# Mutating a nanobody against a DUF2750 domain-containing protein

The target, a DUF2750 domain-containing protein from Alteromonadales: MSELTEKQIAAIDSMSDQVRFDHLLKNIKQQQSVWTLANDSGCLLIDTGEEQCLLLFSHEQLAAYWGAQEHQEFQPLEIQLSVFTEKWLPGMANDGFYLACQPNLQGEAFVESPTEFAASFI

The starting nanobody: QLQLVESGGGLVQAGGSMRLSCAASGSVLNPDQGWHRQAPGKQRELVAAIVFSDTYYDDSVKGRFTISRDNTKNTVYLQMNSLKVEDTAVYYCAREKPDSDDSLYWGQGTQVTVSS

In silico complex, binder last:
């Protein structure tokens, strides 16, 4: 059972950006998948002013809670880790997209390049 | 919500060139995009596709057509060179829905007519 309680969600939300990033990496390696937000058009991108970022979450419930705030037209989408590392990360690196890793409900996140993120899996 | 707007079609002489554009609204990432065409009396066929940096072309257009993408404008292009009469068709841009391999969003289509 990978469902998070409200207490667990609040605990993750209170972590620093670096700790949430480390938590993200640990969970996606264990579960072999990562969550983002998507609709029929594609995956949500958040513009930080200098980068366009794909959002990454360790759990469906974290993505759902985050999206429900201001992005209600998007729903959680699970991507298998092998597909993410083999297809998405190289393509995003080539296209100049970045990753916002395990954002808190205030919209803060560790931002990392696809190339550097990919290094965590080799 | 999703709007795919095709442009650039029309009438062109054989041997000529034409560029089609497909713009989408919204701030989203969709890695799988492509162009299909449907000639009179035939089924719709994939012409070219782009998946991030990887491209695919139907054998009938290889070396003549080029698909490209500008992610900052959320726009996909099809550059068509050395056009032949058999390239005459309605051209549709398409995007794969992120949660399904079988579901596509389609544009309304743009007519390309190649005269001899």
């Amino acid at each position: 059972m990978s469902e998070l309680t409200e207490k667990q969600i609040a605990a993750i939300d209170s972590m620093s950006d670096q700790v949430r990033f480390d938590h993200l990496l640990k969970n996606i390696k264990q579960q072999q998948s990562v969550w983002t937000l998507a609709n029929d058009s594609g995956c949500l991108l958040i513009d930080t002013g200098e980068e366009q970022c794909l959002l990454l979450f360790s759990h469906e419930q974290l993505a759902a809670y985050w999206g429900a705030q201001e992005h209600q037209e998007f729903q959680p989408l699970e991507i298998q880790l092998s597909v993410f590392t083999e297809k998405w990360l190289p393509g995003m690196a080539n296209d100049g997209f970045y990753l916002a890793c395990q954002p808190n409900l205030q919209g803060e996140a560790f931002v990392e390049s696809p190339t550097e993120f990919a290094a965590s899996f080799i | 919500q999703l709007q795919l707007v095709e442009s650039g079609g029309g009438l062109v002489q054989a041997g000529g060139s034409m560029r089609l554009s497909c713009a989408a609204s919204g701030s989203v990432l969709n890695p799988d995009q492509g162009w299909h065409r449907q000639a009179p009396g035939k089924q719709r066929e994939l012409v070219a596709a782009i998946v991030f940096s990887d491209t695919y072309y139907d054998d009938s257009v290889k070396g003549r057509f080029t698909i490209s993408r500008d992610n900052t404008k959320n726009t996909v292009y099809l550059q068509m060179n050395s056009l032949k009469v058999e390239d005459t068709a309605v051209y549709y841009c398409a995007r794969e829905k992120p949660d399904s391999d079988d579901s596509l969003y389609w544009g309304q289509g743009t007519q390309v007519t190649v005269s001899s």

The site has a loop side, around target Asp40, Ser41, Gly42 and Cys43, and a helical side, around target Lys87, Trp88, Met92 and Asp95. In the starting design, the nanobody's CDR1 loop reaches both sides, CDR2 meets the helical side and CDR3 the loop side.

Everything said here about structure and binding comes from computer predictions, not from measurements. Each chain is numbered sequentially, without an antibody numbering scheme, and residues belong to the nanobody unless marked as the target's.

1. What happens when CDR1 takes Leu29→Arg and Asn30→Asp? The variant scores below the starting design. Leu29 sits among target Leu45, Trp88, Met92 and Phe97 and forms a backbone hydrogen bond with target Cys43, while Asn30 bonds to the backbone of target Ser41. The variant cannot be placed reliably on the target. A charged arginine probably suits that hydrophobic pocket poorly, though the two mutations are not tested separately.

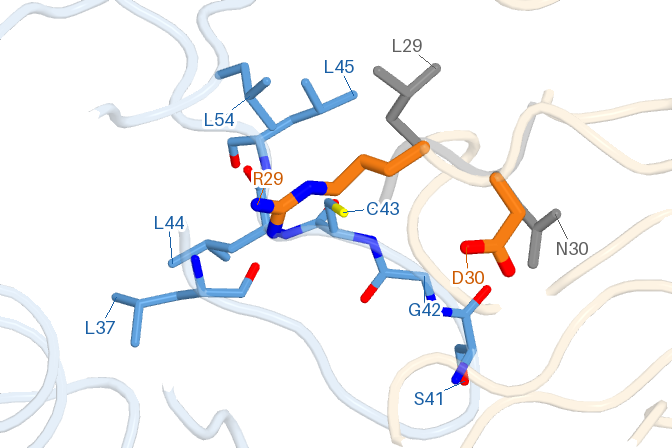
Leu29→Arg and Asn30→Asp are laid onto the earlier pose, with old side chains gray, new ones orange and target residues, including Ser41, Cys43 and Leu45, blue. Dashes in these pictures mark polar contacts in a single prediction; the discussion ignores those that don't recur across predictions.

2. How do Phe52→Arg and Ser53→Ile fare in CDR2? They come out behind the starting design in the prediction. Phe52 rests against target Lys87, Trp88, Gly91 and Met92, whereas Ser53 only grazes target Asn94. No dependable binding arrangement emerges for the variant. Trading an aromatic ring for a positive charge beside target Lys87 is a plausible cause, but the isoleucine may contribute.

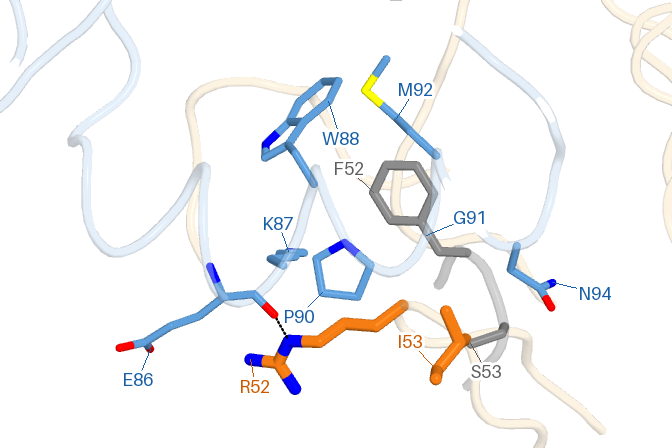
Phe52→Arg and Ser53→Ile are shown with target Lys87, Trp88, Gly91, Met92 and Asn94.

3. What does pairing Phe52→Val with Pro98→Tyr do? This pair scores below the starting design. Valine offers the target helix less surface than phenylalanine, and tyrosine adds bulk where Pro98, in CDR3, lies against target Gly42 and Leu77. The modelled complex is too uncertain to show new contacts, and either mutation could be responsible.

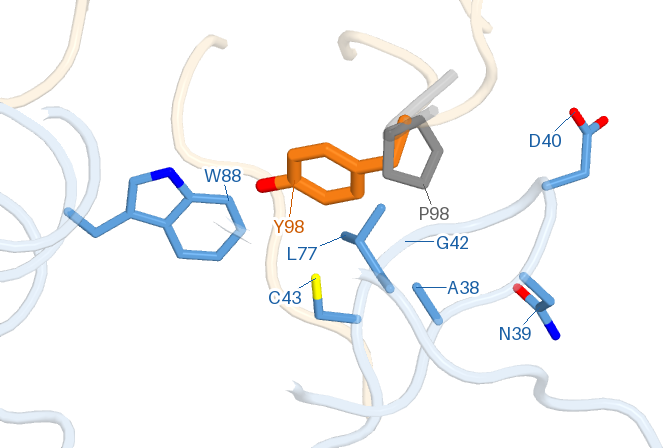
Pro98→Tyr is shown with target Asp40, Gly42 and Leu77.

4. How does Ser103→Glu in CDR3 compare? It scores above the starting design and is carried forward, making this the best design so far. Neither the serine nor the glutamate keeps a steady contact with the target, so the contacts do not explain the gain.

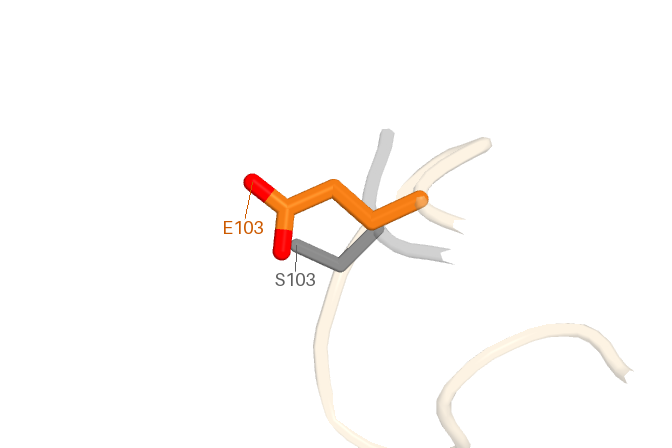
Ser103→Glu is shown with no target residue near enough to draw.

5. What follows from Val28→Leu in CDR1? The prediction puts it behind the best design so far. Val28 touches target Ser41, Gly42, Cys43 and Phe74. The longer leucine keeps these contacts except the one with the cysteine, and neighbouring Ser27 gains a hydrogen bond to target Gln52. Leucine may sit less snugly against the target loop in this particular design.

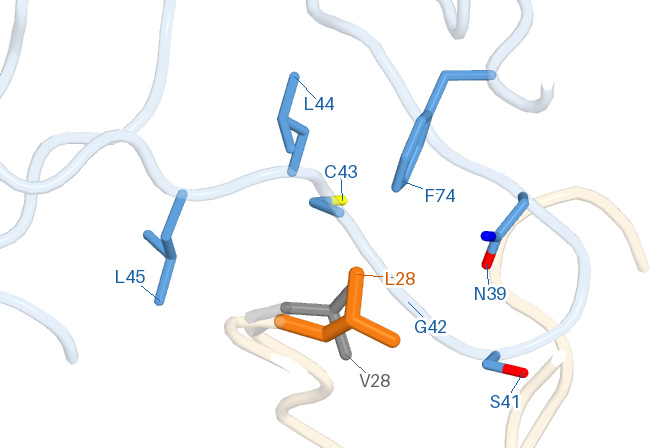
Val28→Leu appears beside target Ser41, Gly42, Cys43 and Phe74.

6. Where does Ser53→Lys leave the design? It scores below the best design so far, in which Ser53 forms a hydrogen bond with target Asp95. Lysine instead bonds to the backbone of target Asn94 and lies against target Asn94 and Asp95. Opposite charges are now close, yet no salt bridge appears, and the new contacts seem not to repay the loss of serine's bond.

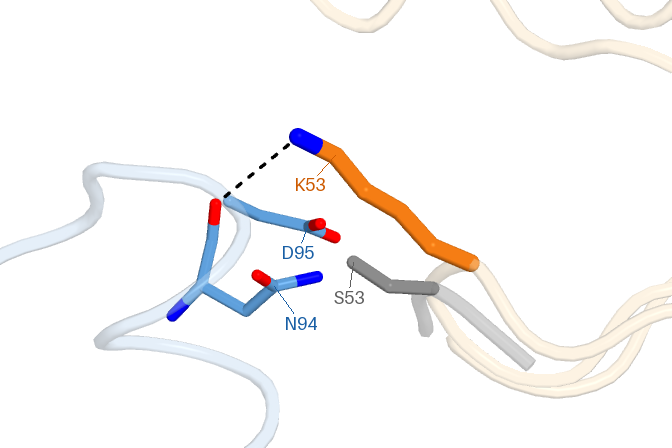
Ser53→Lys appears beside target Asn94 and Asp95.

7. What is the effect of Phe52→Asp alone? The variant comes out far behind in the prediction. The ring that covered target Lys87, Trp88, Gly91 and Met92 is gone, and the nanobody has no trustworthy placement. Although aspartate could in principle pair with the target lysine, this patch appears to need nonpolar surface, which suits both a tryptophan ring and the hydrocarbon stem of a lysine.

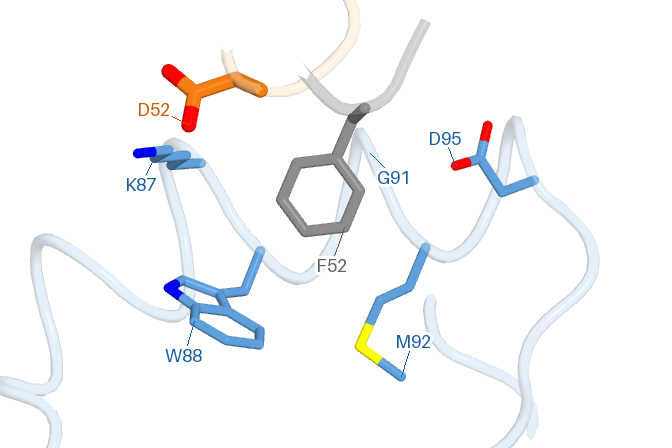
Phe52→Asp is laid onto the earlier pose near target Lys87, Trp88, Gly91 and Met92.

8. How do Val28→Leu, Pro98→Ile and Asp99→Asn perform together? They come out ahead in the prediction, and all three are kept. In the preceding best design, Pro98 touches only target Gly42. Ile98 lies against target Asp40, Gly42 and Leu77 and makes a backbone-to-backbone hydrogen bond with that aspartate. Asp99 rested on target Leu77, whereas Asn99 merely brushes target Asp40 and Leu77. Leu28 again gives up target Cys43.

Elsewhere, Ser27 bonds to target Gln52, and Asn71 gains packing and a hydrogen bond with target Asp95. Asp32 loses its salt bridge to target Lys87, and Phe52 loses touch with target Gly91 and Met92. Since Val28→Leu alone fell behind, the CDR3 mutations probably supply the gain or change how the leucine fits. Isoleucine has the backbone NH that proline lacks, which makes it a likely contributor, though an unproven one.

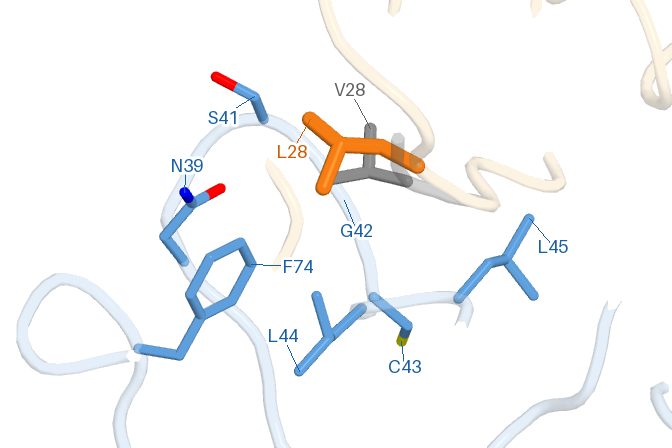
Val28→Leu is shown with target Ser41, Gly42, Cys43 and Phe74.

9. What comes of Leu29→Trp with Phe52→Pro? The result scores far below the best design so far. Leu29 occupies the hydrophobic pocket and Phe52 covers target Lys87 and Trp88, but their replacements yield no convincing complex. Tryptophan may be too large for the pocket, while proline removes the aromatic ring and may bend CDR2. Their effects cannot be separated.

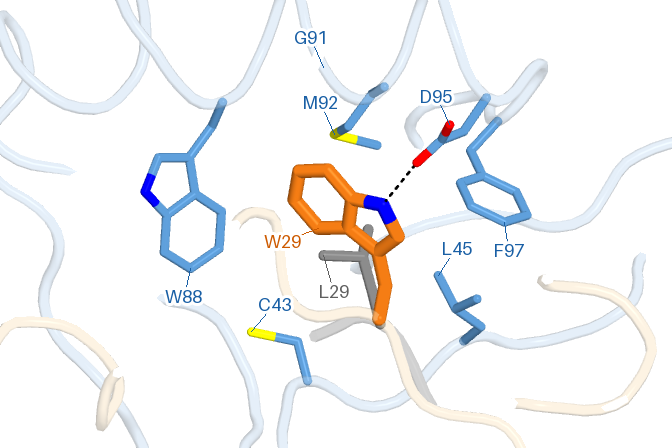
Leu29→Trp is shown among target Leu45, Trp88, Met92 and Phe97.

10. How does the design respond to Phe52→Tyr, Lys97→Asn and Ile98→Arg? It falls far behind in the prediction. Lys97 only skims target Asp40, but Phe52 and Ile98 sit directly on the helical and loop sides of the site. The variant's position on the target is unresolved. A long, charged arginine may fit poorly by target Gly42 and Leu77, or tyrosine's hydroxyl may be unwelcome, so this says little about tyrosine alone.

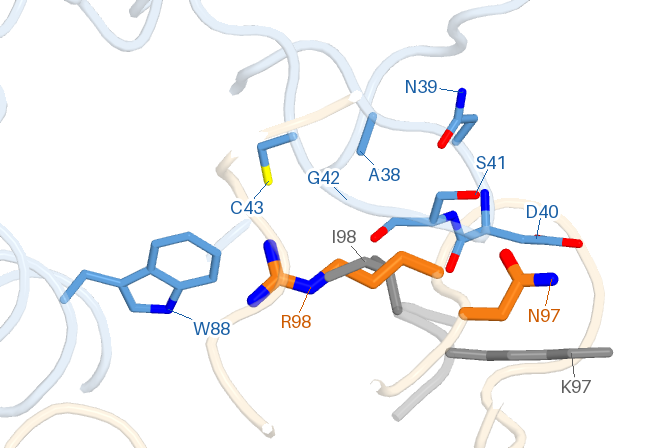
Ile98→Arg and Lys97→Asn are laid onto the earlier pose near target Asp40, Ser41 and Gly42.

11. What do Phe52→Gln and Ser53→Gln bring? The variant scores far below the best design so far. Ser53 has only marginal contact with target Gly91 and Asn94, while Phe52 leans on target Lys87 and Trp88. The glutamines' contacts cannot be read with confidence. Losing the ring to a polar side chain is the likelier cause, in line with Phe52→Asp.

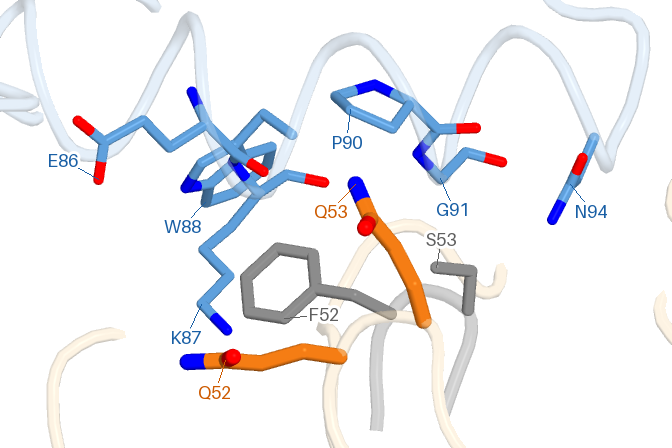
Phe52→Gln and Ser53→Gln are laid onto the earlier pose near target Lys87, Trp88, Gly91 and Asn94.

12. What does the charge reversal Glu96→Lys do in CDR3? It scores above the best design so far and is carried forward. Both the old and the new residue make only glancing contact with target Asp40. Replacing a negative charge with a positive one near that aspartate may ease repulsion, but no new salt bridge or other contact confirms this.

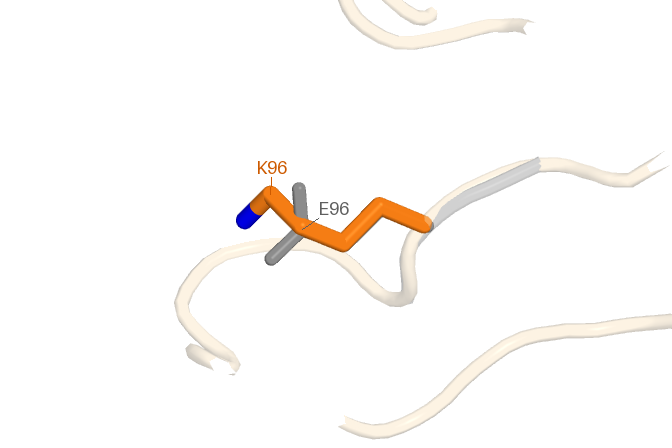
Glu96→Lys is shown with no target residue close enough to draw.

13. How does Phe52→Val fare by itself? It comes out far behind in the prediction. Valine still touches target Lys87 and Trp88, as phenylalanine did. Across the interface, however, Leu2 loses contact with target Ser41, and Ile98 with target Leu77. The smaller side chain may let the whole nanobody shift, which suggests that position 52 needs size and shape as well as hydrophobicity.

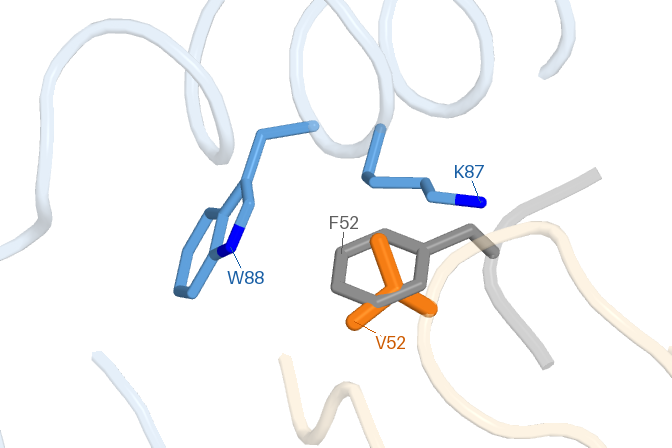
Phe52→Val appears beside target Lys87 and Trp88.

14. What happens with Ile98→Ser? This variant scores far below the best design so far. Ile98 bonds to the backbone of target Asp40 and fits against target Asp40, Gly42 and Leu77, but with serine no reliable complex is predicted. Serine could make the same backbone bond, so the loss points to isoleucine's branched, nonpolar side chain, which may both provide packing and hold the loop in shape.

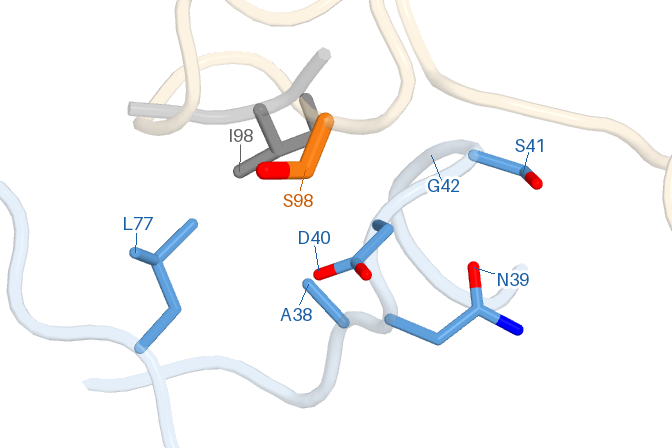
Ile98→Ser is laid onto the earlier pose near target Asp40, Gly42 and Leu77.

15. Where do Leu29→Ile, Phe52→Asp and Lys97→Tyr land? They land far behind in the prediction. The mutations alter the residue in the hydrophobic pocket, the ring on the target helix and a residue at the fringe of target Asp40, leaving the binding geometry uncertain. Phe52→Asp caused a large drop alone and could suffice here, so the other two cannot be judged.

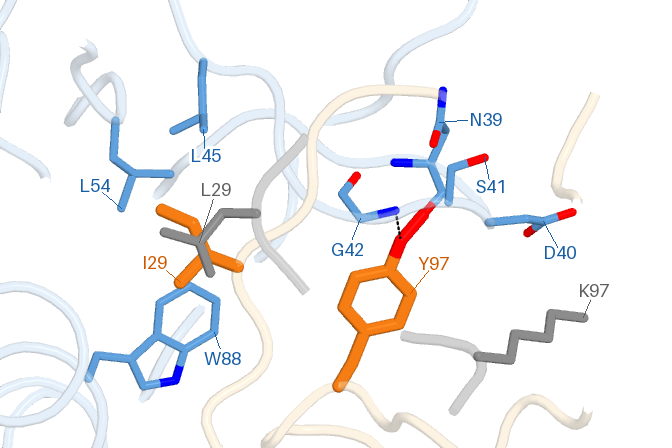
Leu29→Ile and Lys97→Tyr are shown with target Asp40, Leu45, Leu54 and Trp88.

16. What is the effect of Leu28→Ser with Pro31→Gly? The pair scores far below the best design so far. Leu28 lies against target Ser41, Gly42 and Phe74, and Pro31 against target Trp88. With the smaller residues, the prediction settles on no clear placement. Both mutations remove nonpolar surface, and glycine may also loosen CDR1, so either could account for the drop.

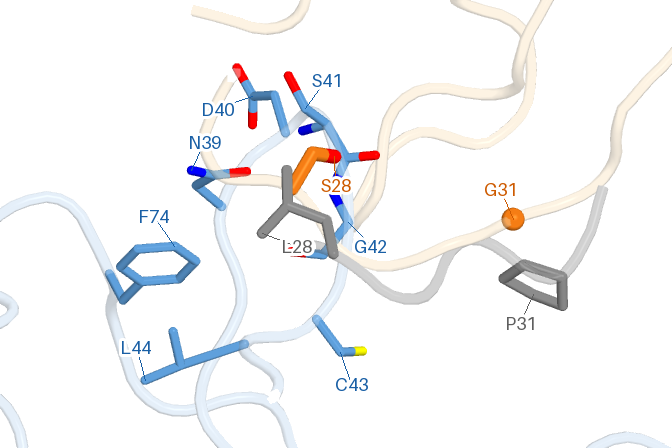
Leu28→Ser and Pro31→Gly are laid onto the earlier pose near target Ser41, Gly42 and Phe74.

17. How do Asn30→Ser and Leu104→Tyr compare with the best design so far? They come out ahead in the prediction, and both are kept. Ser30 gives up asparagine's hydrogen bond to the backbone of target Ser41 and only grazes that residue. Position 104 has no lasting target contact before or after. Leu28 gains contact with target Cys43, so CDR1 may settle closer to the target loop, but neither mutation can be credited alone.

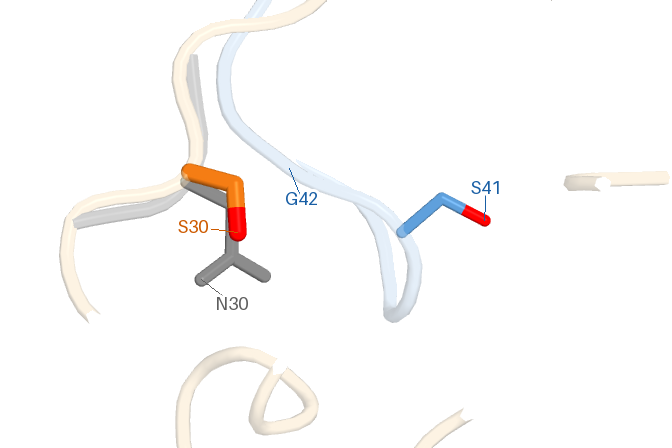
Asn30→Ser appears beside target Ser41 and Gly42.

The best design overall is variant 17: QLQLVESGGGLVQAGGSMRLSCAASGSLLSPDQGWHRQAPGKQRELVAAIVFSDTYYDDSVKGRFTISRDNTKNTVYLQMNSLKVEDTAVYYCARKKINSDDEYYWGQGTQVTVSS

It carries Val28→Leu, Asn30→Ser, Glu96→Lys, Pro98→Ile, Asp99→Asn, Ser103→Glu and Leu104→Tyr. It scores far above the starting design, and its interface is predicted with confidence.

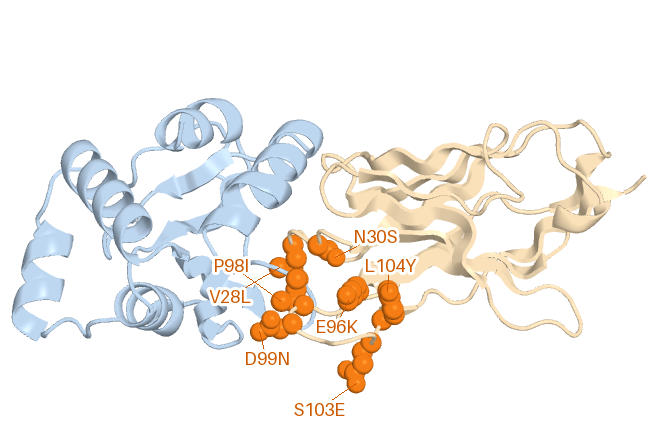
The whole final complex is shown with the target pale blue, the nanobody pale orange and the side chains that differ from the start as orange spheres.

What does this target want from a binder? The predictions favor nonpolar packing on both sides of the site. The clearest evidence is for a large ring at position 52, where phenylalanine covers target Lys87 and Trp88, and a branched hydrophobic residue at 98, where isoleucine meets target Gly42 and Leu77 and bonds to the backbone of target Asp40. In CDR1 they favor Leu29 in the pocket of target Leu45, Trp88, Met92 and Phe97, Pro31 against target Trp88, and an aliphatic residue at 28 by target Phe74. That evidence comes mostly from combined mutations, and leucine at 28 comes out ahead only alongside CDR3 changes.

Polar contacts surround this core in the final model. Asp54 and Arg69 form salt bridges with target Lys87 and Asp95 respectively, while Ser27 bonds to target Gln52, Asn71 to target Asp95, and Tyr105 to target Ser41. None of these is tested by mutation. At the edge, the predictions prefer lysine to glutamate at 96 and, for no evident reason, glutamate to serine at 103.

The predictions disfavor a smaller or acidic residue at 52, serine at 98 and lysine at 53. Less certainly, they argue against putting charge or extra bulk at 29, or stripping nonpolar surface from 28 and 31.